# Fitting a minibinder to a DUF3093 domain-containing protein

A protein surface that mixes greasy side chains, charges and exposed backbone poses a chemical problem: a binder must cover the nonpolar parts while replacing the hydrogen bonds that the polar parts make with water. Our target, a DUF3093 domain-containing protein from an Actinomycetes bacterium, offers such a surface. Every structure and outcome here is computed, and none comes from a binding experiment.

Target sequence: MVIEIDENEVRINAAHIEHKYLGEVKVLDIQEMRYARGRDADPSAFLAIRFWSPRGVLVRVKDSRDSTPYWLISSKRGDELAKAIG

Starting minibinder, 91 residues: MKIIFDEDDPADRRRAARYMRRQGRILRRIAKELANKRRSSRRARRLLKKGVLLVKELQGLFGKNSERFMQYFEKLKSIAFYLGIDEFIRQ

In silico complex, binder last:
């Protein structure tokens, strides 16, 4: 899984979204990620997760035309990823 | 300027393949149990949610348009329609 971030968009594999449609970015610890993947998961969310990577980032989507409430992303460098997304 | 996060590892790909096989068996069992349901219930809603989340996780690991996972997703959508639990099925 390769995450590419430039001035216009965030891209994960074939999926992409412009920064202007992204809202709050939250860095998740192991416990928060566990809940986000199961108990608290929204089935409409975009999941870019890896079961061997216990930490990650949750990025809210602020586009009323998009039924996706957030992107959930596994990352070993969640703080750096969150800063890059902005 | 482009910033790149490469989360891939060869050992992780082998783990993903084993994981996919195990989760594929679980997904098949979920679909089989749901196919025998005639109405919604707390268990049916839990199983459907589990199945949808599992399909989405596997799509994220191996590609969004994998034919195998789309077939399971369409099956889960059909079951959700018959049981009236459509809030768990979105693109």
């Amino acid at each position: 899984m390769v995450i590419e971030i430039d001035e216009n968009e965030v891209r994960i594999n074939a999926a992409h979204i412009e920064h202007k449609y992204l809202g709050e970015v939250k860095v998740l610890d192991i416990q928060e990620m566990r809940y986000a993947r199961g108990r608290d998961a929204d089935p409409s969310a975009f999941l870019a997760i890896r079961f061997w990577s216990p930490r990650g980032v949750l990025v809210r989507v602020k586009d009323s035309r998009d039924s996706t409430p957030y992107w959930l992303i596994s990352s070993k460098r969640g703080d750096e990823l969150a800063k890059a997304i902005g | 300027m482009k910033i790149i996060f490469d989360e891939d590892d060869p050992a992780d790909r082998r783990r993903a393949a084993r994981y996919m096989r195990r989760q594929g068996r679980i997904l098949r069992r979920i679909a089989k149990e749901l196919a025998n349901k005639r109405r919604s219930s707390r268990r049916a809603r839990r199983l459907l949610k589990k199945g949808v989340l599992l399909v989405k996780e596997l799509q994220g690991l191996f590609g969004k348009n994998s034919e195998r996972f789309m077939q399971y997703f369409e099956k889960l959508k059909s079951i959700a329609f018959y049981l009236g639990i459509d809030e768990f099925i979105r693109q």

Each variant is built on the best design so far, called the template, and compared with it. All substitutions are in the binder.

## Aspartate 12 to serine, leucine 53 to methionine, glutamate 57 to methionine

What happens if each of the first two helices loses an acid, and a leucine becomes methionine? The combination is predicted to be deleterious. Neither this variant nor the starting design can be placed reliably on the target, so contacts offer no explanation. The starting design remains the template.

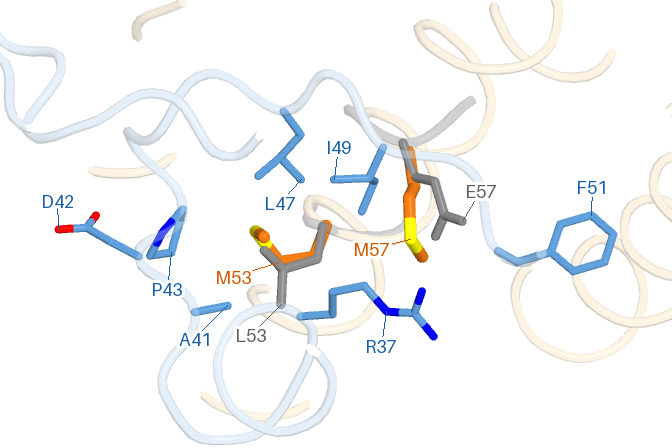
Leucine 53 and glutamate 57 to methionine near target Arg37, Pro43 and Ile49, with old side chains gray, new ones orange and target residues blue. Throughout, dashed lines are the polar contacts of just the one model drawn; the text counts only contacts that most of the models share.

## Aspartate 12 to methionine, glycine 60 to serine, leucine 61 to methionine

What about a methionine in each of these helices, with a serine in the second? This is predicted to improve binding, and the variant becomes the template. A credible complex now emerges: binder Met12 lies against target Phe51 and Trp52, and binder Met61 against target Ile49, Arg50 and Phe51. Binder Ser60 hydrogen-bonds to the target backbone at Leu47 and Ile49, while its own backbone bonds to target Arg50. Flexible methionines plausibly mold to this largely nonpolar patch, though no substitution can be credited alone.

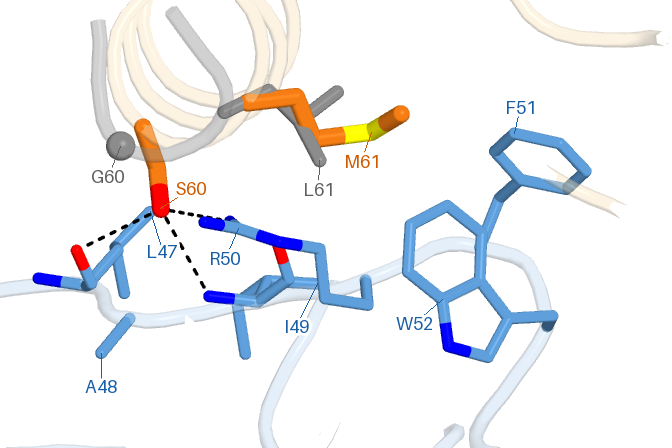
Leucine 61 to methionine and glycine 60 to serine beside target Leu47 through Trp52.

## Lysine 2 to valine, methionine 12 to isoleucine, phenylalanine 88 to serine

How do smaller side chains near both ends fare alongside a branched one in the first helix? They are predicted to impair binding severely, and the template stays. The variant has no dependable placement. In the template, Lys2 forms a salt bridge with target Glu4, Met12 covers the aromatic pair, and Phe88 rests on target Pro43. Disturbing any of these could be responsible.

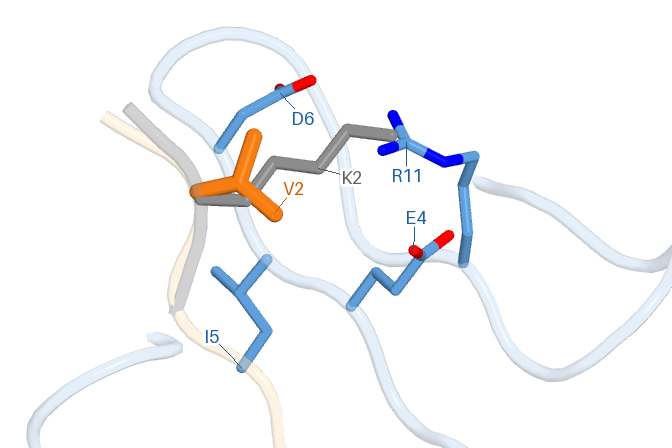
Lysine 2 to valine near target Glu4, Ile5 and Asp6.

## Aspartate 8 to lysine, arginine 13 to tryptophan, serine 60 to proline

What follows from reversing a loop charge and putting tryptophan and proline into the helices? The set is predicted to be strongly deleterious and is dropped. The binder's position becomes uncertain. Its Asp8 and Arg13 only graze the target in the template, whereas Ser60 makes hydrogen bonds. Proline lacks a hydroxyl and tends to distort helices, making it a reasonable suspect.

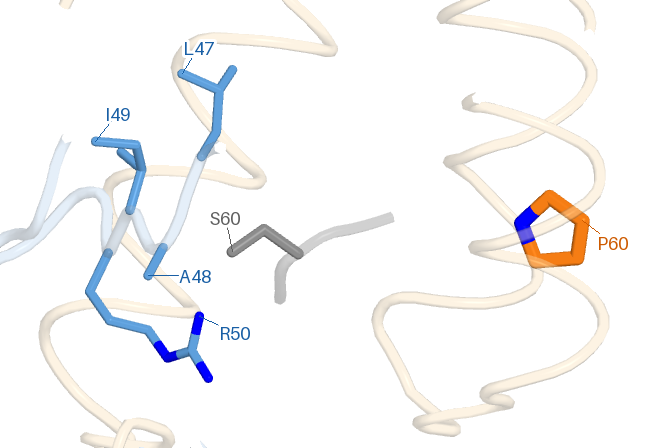
Serine 60 to proline, overlaid on the template's pose, beside target Leu47 through Arg50.

## Valine 52 to phenylalanine, lysine 56 to asparagine, phenylalanine 88 to arginine

Suppose the second helix gains a ring and loses a charge, while the tail does the reverse? Binding is predicted to be greatly impaired, so the template stands. No convincing complex is found. Template Lys56 hydrogen-bonds to the target backbone at Pro43 and Ala45, which asparagine may be too short to reach. Both other substitutions lie near target Pro43 and could also contribute.

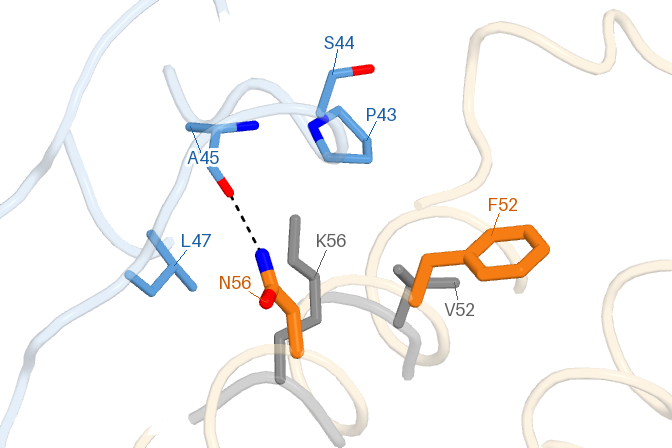
Lysine 56 to asparagine and valine 52 to phenylalanine near target Pro43, Ala45 and Leu47.

## Methionine 1 to glutamine, leucine 53 to isoleucine

What do a polar first residue and a change of branching in the second helix bring? The pair is predicted to be beneficial and is carried forward. Binder Leu53 contacts target Ala41, and isoleucine reaches target Pro43 as well, suggesting a closer fit to that loop. Binder position 1 stays at the fringe of the interface, although its effect cannot be separated out.

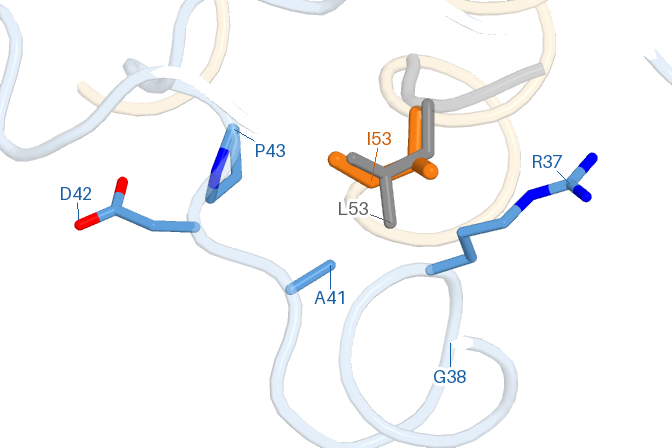
Leucine 53 to isoleucine near target Ala41 and Pro43.

## Isoleucine 3 to histidine, arginine 15 to tyrosine

Do new rings in the strand and first helix make a difference? Together they are predicted to be neutral, and neither is kept. Binder His3 preserves the backbone pairing with target Ile5 and adds contact with target Ala84. Binder Tyr15 leans on target Phe51, just as arginine does. Added contact need not bring a predicted gain.

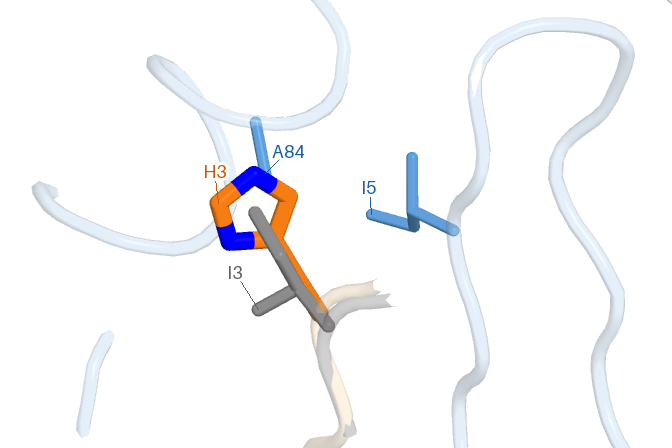
Isoleucine 3 to histidine with target Ile5 and Ala84.

## Isoleucine 4 to phenylalanine, aspartate 6 to serine, serine 60 to asparagine

How does an altered strand combine with a larger polar residue in the second helix? The result is predicted to be deleterious, leaving the template unchanged. Binder Phe4 gains contacts with target Glu4 and Arg77, while position 6 stays marginal. Binder Asn60, however, lacks serine's bond to the backbone of target Ile49, and binder Met61 loses that residue too. Asparagine may fit this stretch less well, though contacts also shift elsewhere.

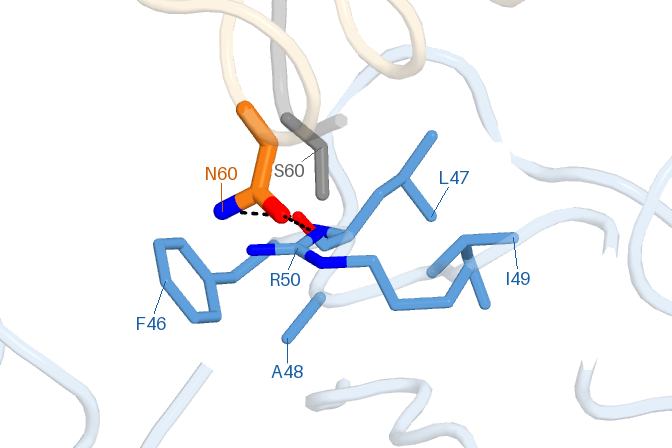
Serine 60 to asparagine beside target Phe46 through Arg50.

## Aspartate 9 to alanine, lysine 49 to alanine, lysine 56 to glutamate

What if two charges are removed and another is reversed? This is predicted to impair binding sharply, and the variant, which has no reliable placement, is discarded. Template Asp9 touches target Trp52, and both lysines donate hydrogen bonds from the second helix to the target backbone. Backbone carbonyls suit an ammonium group, and neither alanine nor glutamate can replace that donor, which may explain the loss.

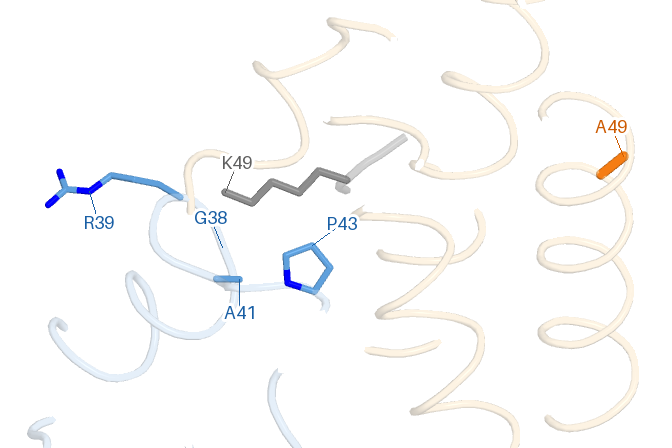
Lysine 49 to alanine, overlaid on the template's pose, near target Arg39, Ala41 and Pro43.

## Isoleucine 4 to valine, arginine 13 to leucine, methionine 61 to isoleucine

Where do three branched, nonpolar replacements take us? They are predicted to be deleterious and are not retained. Binder Val4 remains peripheral, and Leu13 gains packing against target Trp52. But binder Ile61 no longer reaches target Ile49, and neighboring Ser60 releases target Leu47. Methionine's longer, unbranched chain may suit this spot better.

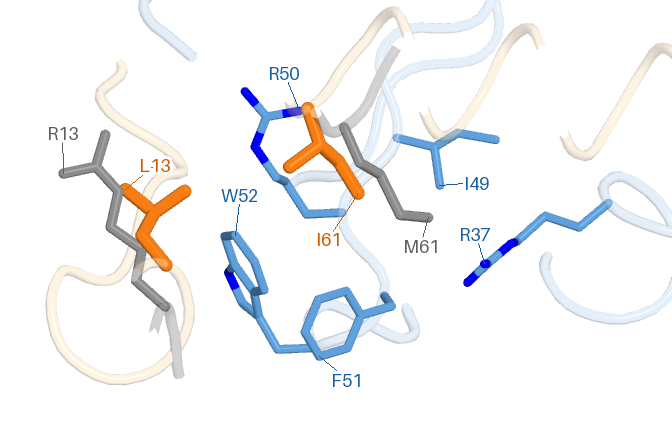
Methionine 61 to isoleucine and arginine 13 to leucine near target Ile49 through Trp52.

## Isoleucine 4 to phenylalanine, glutamate 7 to alanine, lysine 56 to glutamine

What comes of enlarging a strand residue while neutralizing an acid and a base? The predicted effect is strongly deleterious, so we keep the template. No trustworthy complex remains. In the loop after the strand, template Glu7 hydrogen-bonds to target Ser75 and the backbone of target Lys76, which alanine's side chain cannot do. Binder Lys56 is also lost again. Since an earlier variant stays docked with Phe4, the other two substitutions are likelier causes.

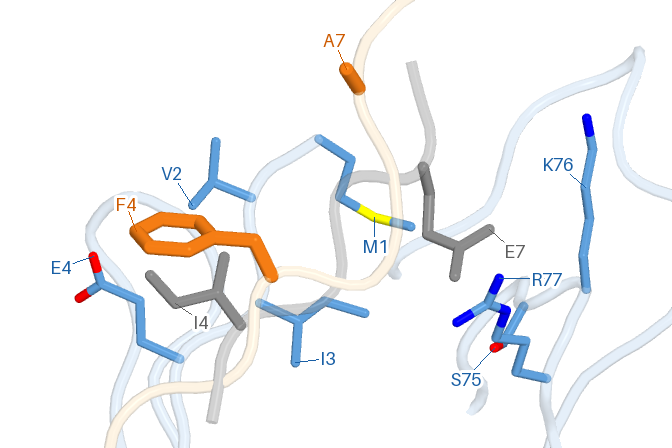
Glutamate 7 to alanine and isoleucine 4 to phenylalanine near target Met1, Glu4, Ser75 and Lys76.

## Lysine 2 to arginine, alanine 16 to lysine, glutamine 91 to asparagine

And conservative swaps at both ends, with a longer residue in the first helix? These are predicted to improve binding, and all enter the template. Binder Arg2 keeps the salt bridge to target Glu4, while Asn91 has no persistent contact at this stage. Where binder Ala16 only brushes target Phe51, lysine lies against both Phe51 and Trp52. Its long chain and positive tip suit aromatic rings, a possible source of the gain.

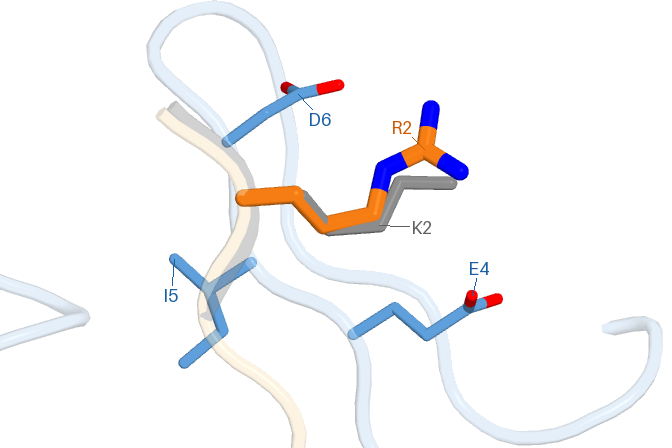
Lysine 2 to arginine near target Glu4, Ile5 and Asp6.

## Aspartate 6 to asparagine, isoleucine 85 to valine, phenylalanine 88 to tryptophan

What happens when the strand loses a charge and the tail is reshaped? The variant is predicted to be beneficial and becomes the template. Binder Trp88 keeps a ring against target Pro43, a pairing proline often favors. Binder Lys49 gains contact with that proline while losing its bond to target Arg39. With binder Asn6 marginal and Val85 making no lasting contact, the cause is unclear.

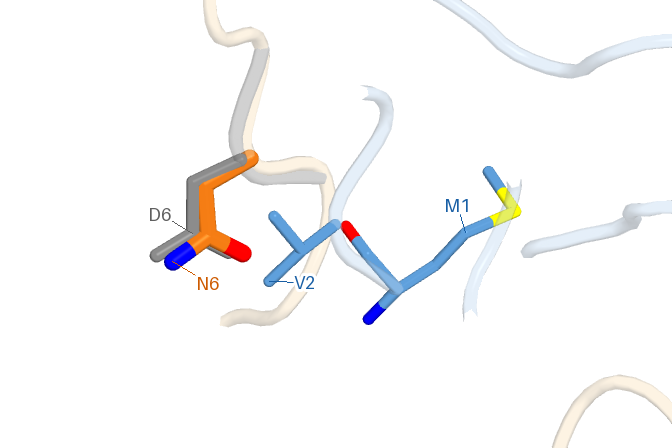
Aspartate 6 to asparagine near target Met1 and Val2.

## Valine 52 to tryptophan, methionine 61 to isoleucine

How does the second helix respond to a large ring and a branched chain? Binding is predicted to be impaired, and the template holds. Binder Trp52 gains packing against target Pro43, but binder Ile61 only skims target Ile49, Arg50 and Phe51. Both variants with Ile61 thus lose packing here, which points toward methionine without isolating its effect.

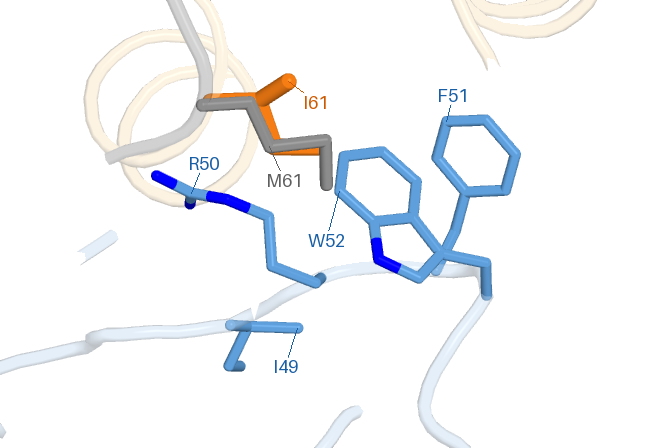
Methionine 61 to isoleucine beside target Ile49 through Trp52.

## Phenylalanine 5 to glutamine

What does an amide do in place of a ring on the strand? This single substitution is predicted to be deleterious and is left behind. Binder Phe5 nestles among target Ile3, Ile5, Arg77, Glu80, Leu81 and Ala84. Glutamine gives up most of that packing, hydrogen-bonds to target Ser74 and Ser75, and shifts its backbone pairing from target Ile3 to Val2. The new polar bonds apparently cannot repay the lost nonpolar burial.

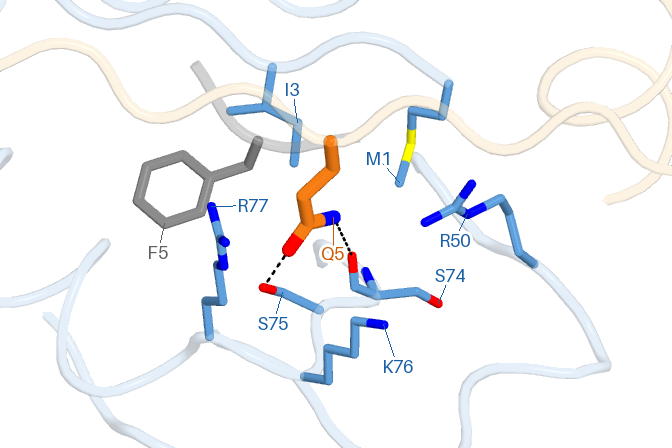
Phenylalanine 5 to glutamine near target Ile3, Ser74, Ser75 and Arg77.

## Glutamine 59 to arginine

What does an added positive charge do on the second helix? It is predicted to improve binding and is kept. Neither glutamine nor arginine touches the target consistently here, so direct contacts do not explain the gain.

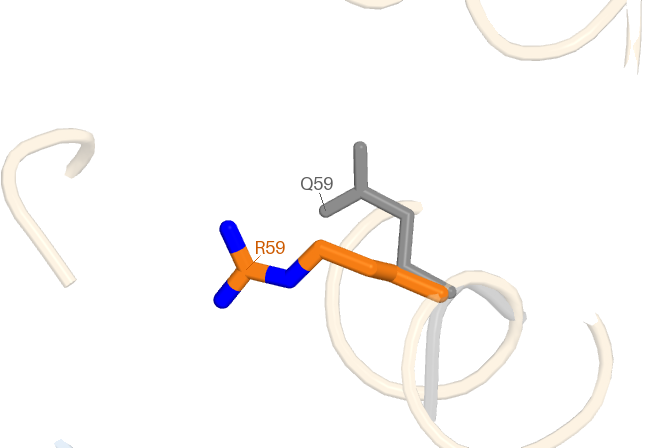
Glutamine 59 to arginine, with no target residue near enough to draw.

## What this target wants from a binder

The variant carrying Arg59 is the best overall, with a confidently modelled interface and predicted binding far better than that of the starting design.

Final sequence: QRIIFNEDDPAMRRRKARYMRRQGRILRRIAKELANKRRSSRRARRLLKKGVILVKELRSMFGKNSERFMQYFEKLKSIAFYLGVDEWIRN

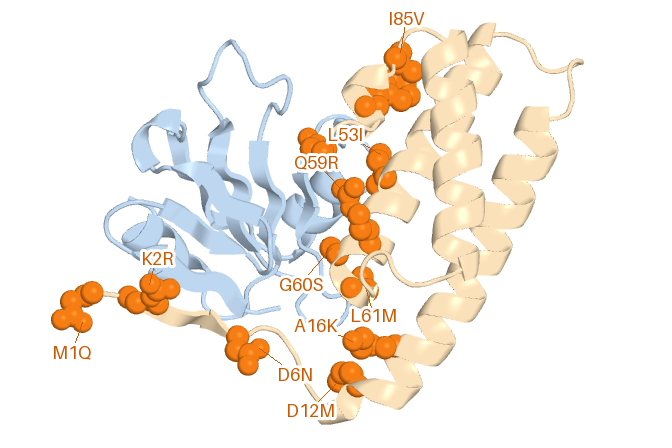
The final complex, with the target pale blue, the binder pale orange and side chains that differ from the start as orange spheres.

The predictions favor a binder strand whose positions 3 and 5 pair with the target backbone at Ile5 and Ile3. Phenylalanine at binder position 5 is the clearest side-chain preference at the interface, because it is tested alone. Flanking it, a positive residue at position 2 meets target Glu4, and glutamate at position 7 bonds to target Ser53, Ser75 and Lys76.

Around target Ile49, Phe51 and Trp52, the predictions favor long, flexible binder side chains: methionine at 12 and 61, and lysine at 16. A small serine at binder position 60 suits the adjacent target backbone. For the loop around target Pro43, they favor binder lysines at 49 and 56 as hydrogen-bond donors, isoleucine at 53 and an aromatic ring at 88. Binder Arg59 is favored without an evident partner.

The models argue against glutamine at binder position 5, alanine at 7, isoleucine at 12 or 61, proline or asparagine at 60, and losing Lys56 or the ring at 88. Most of these preferences are inferred from substitutions made together, so they are less certain than those tested singly.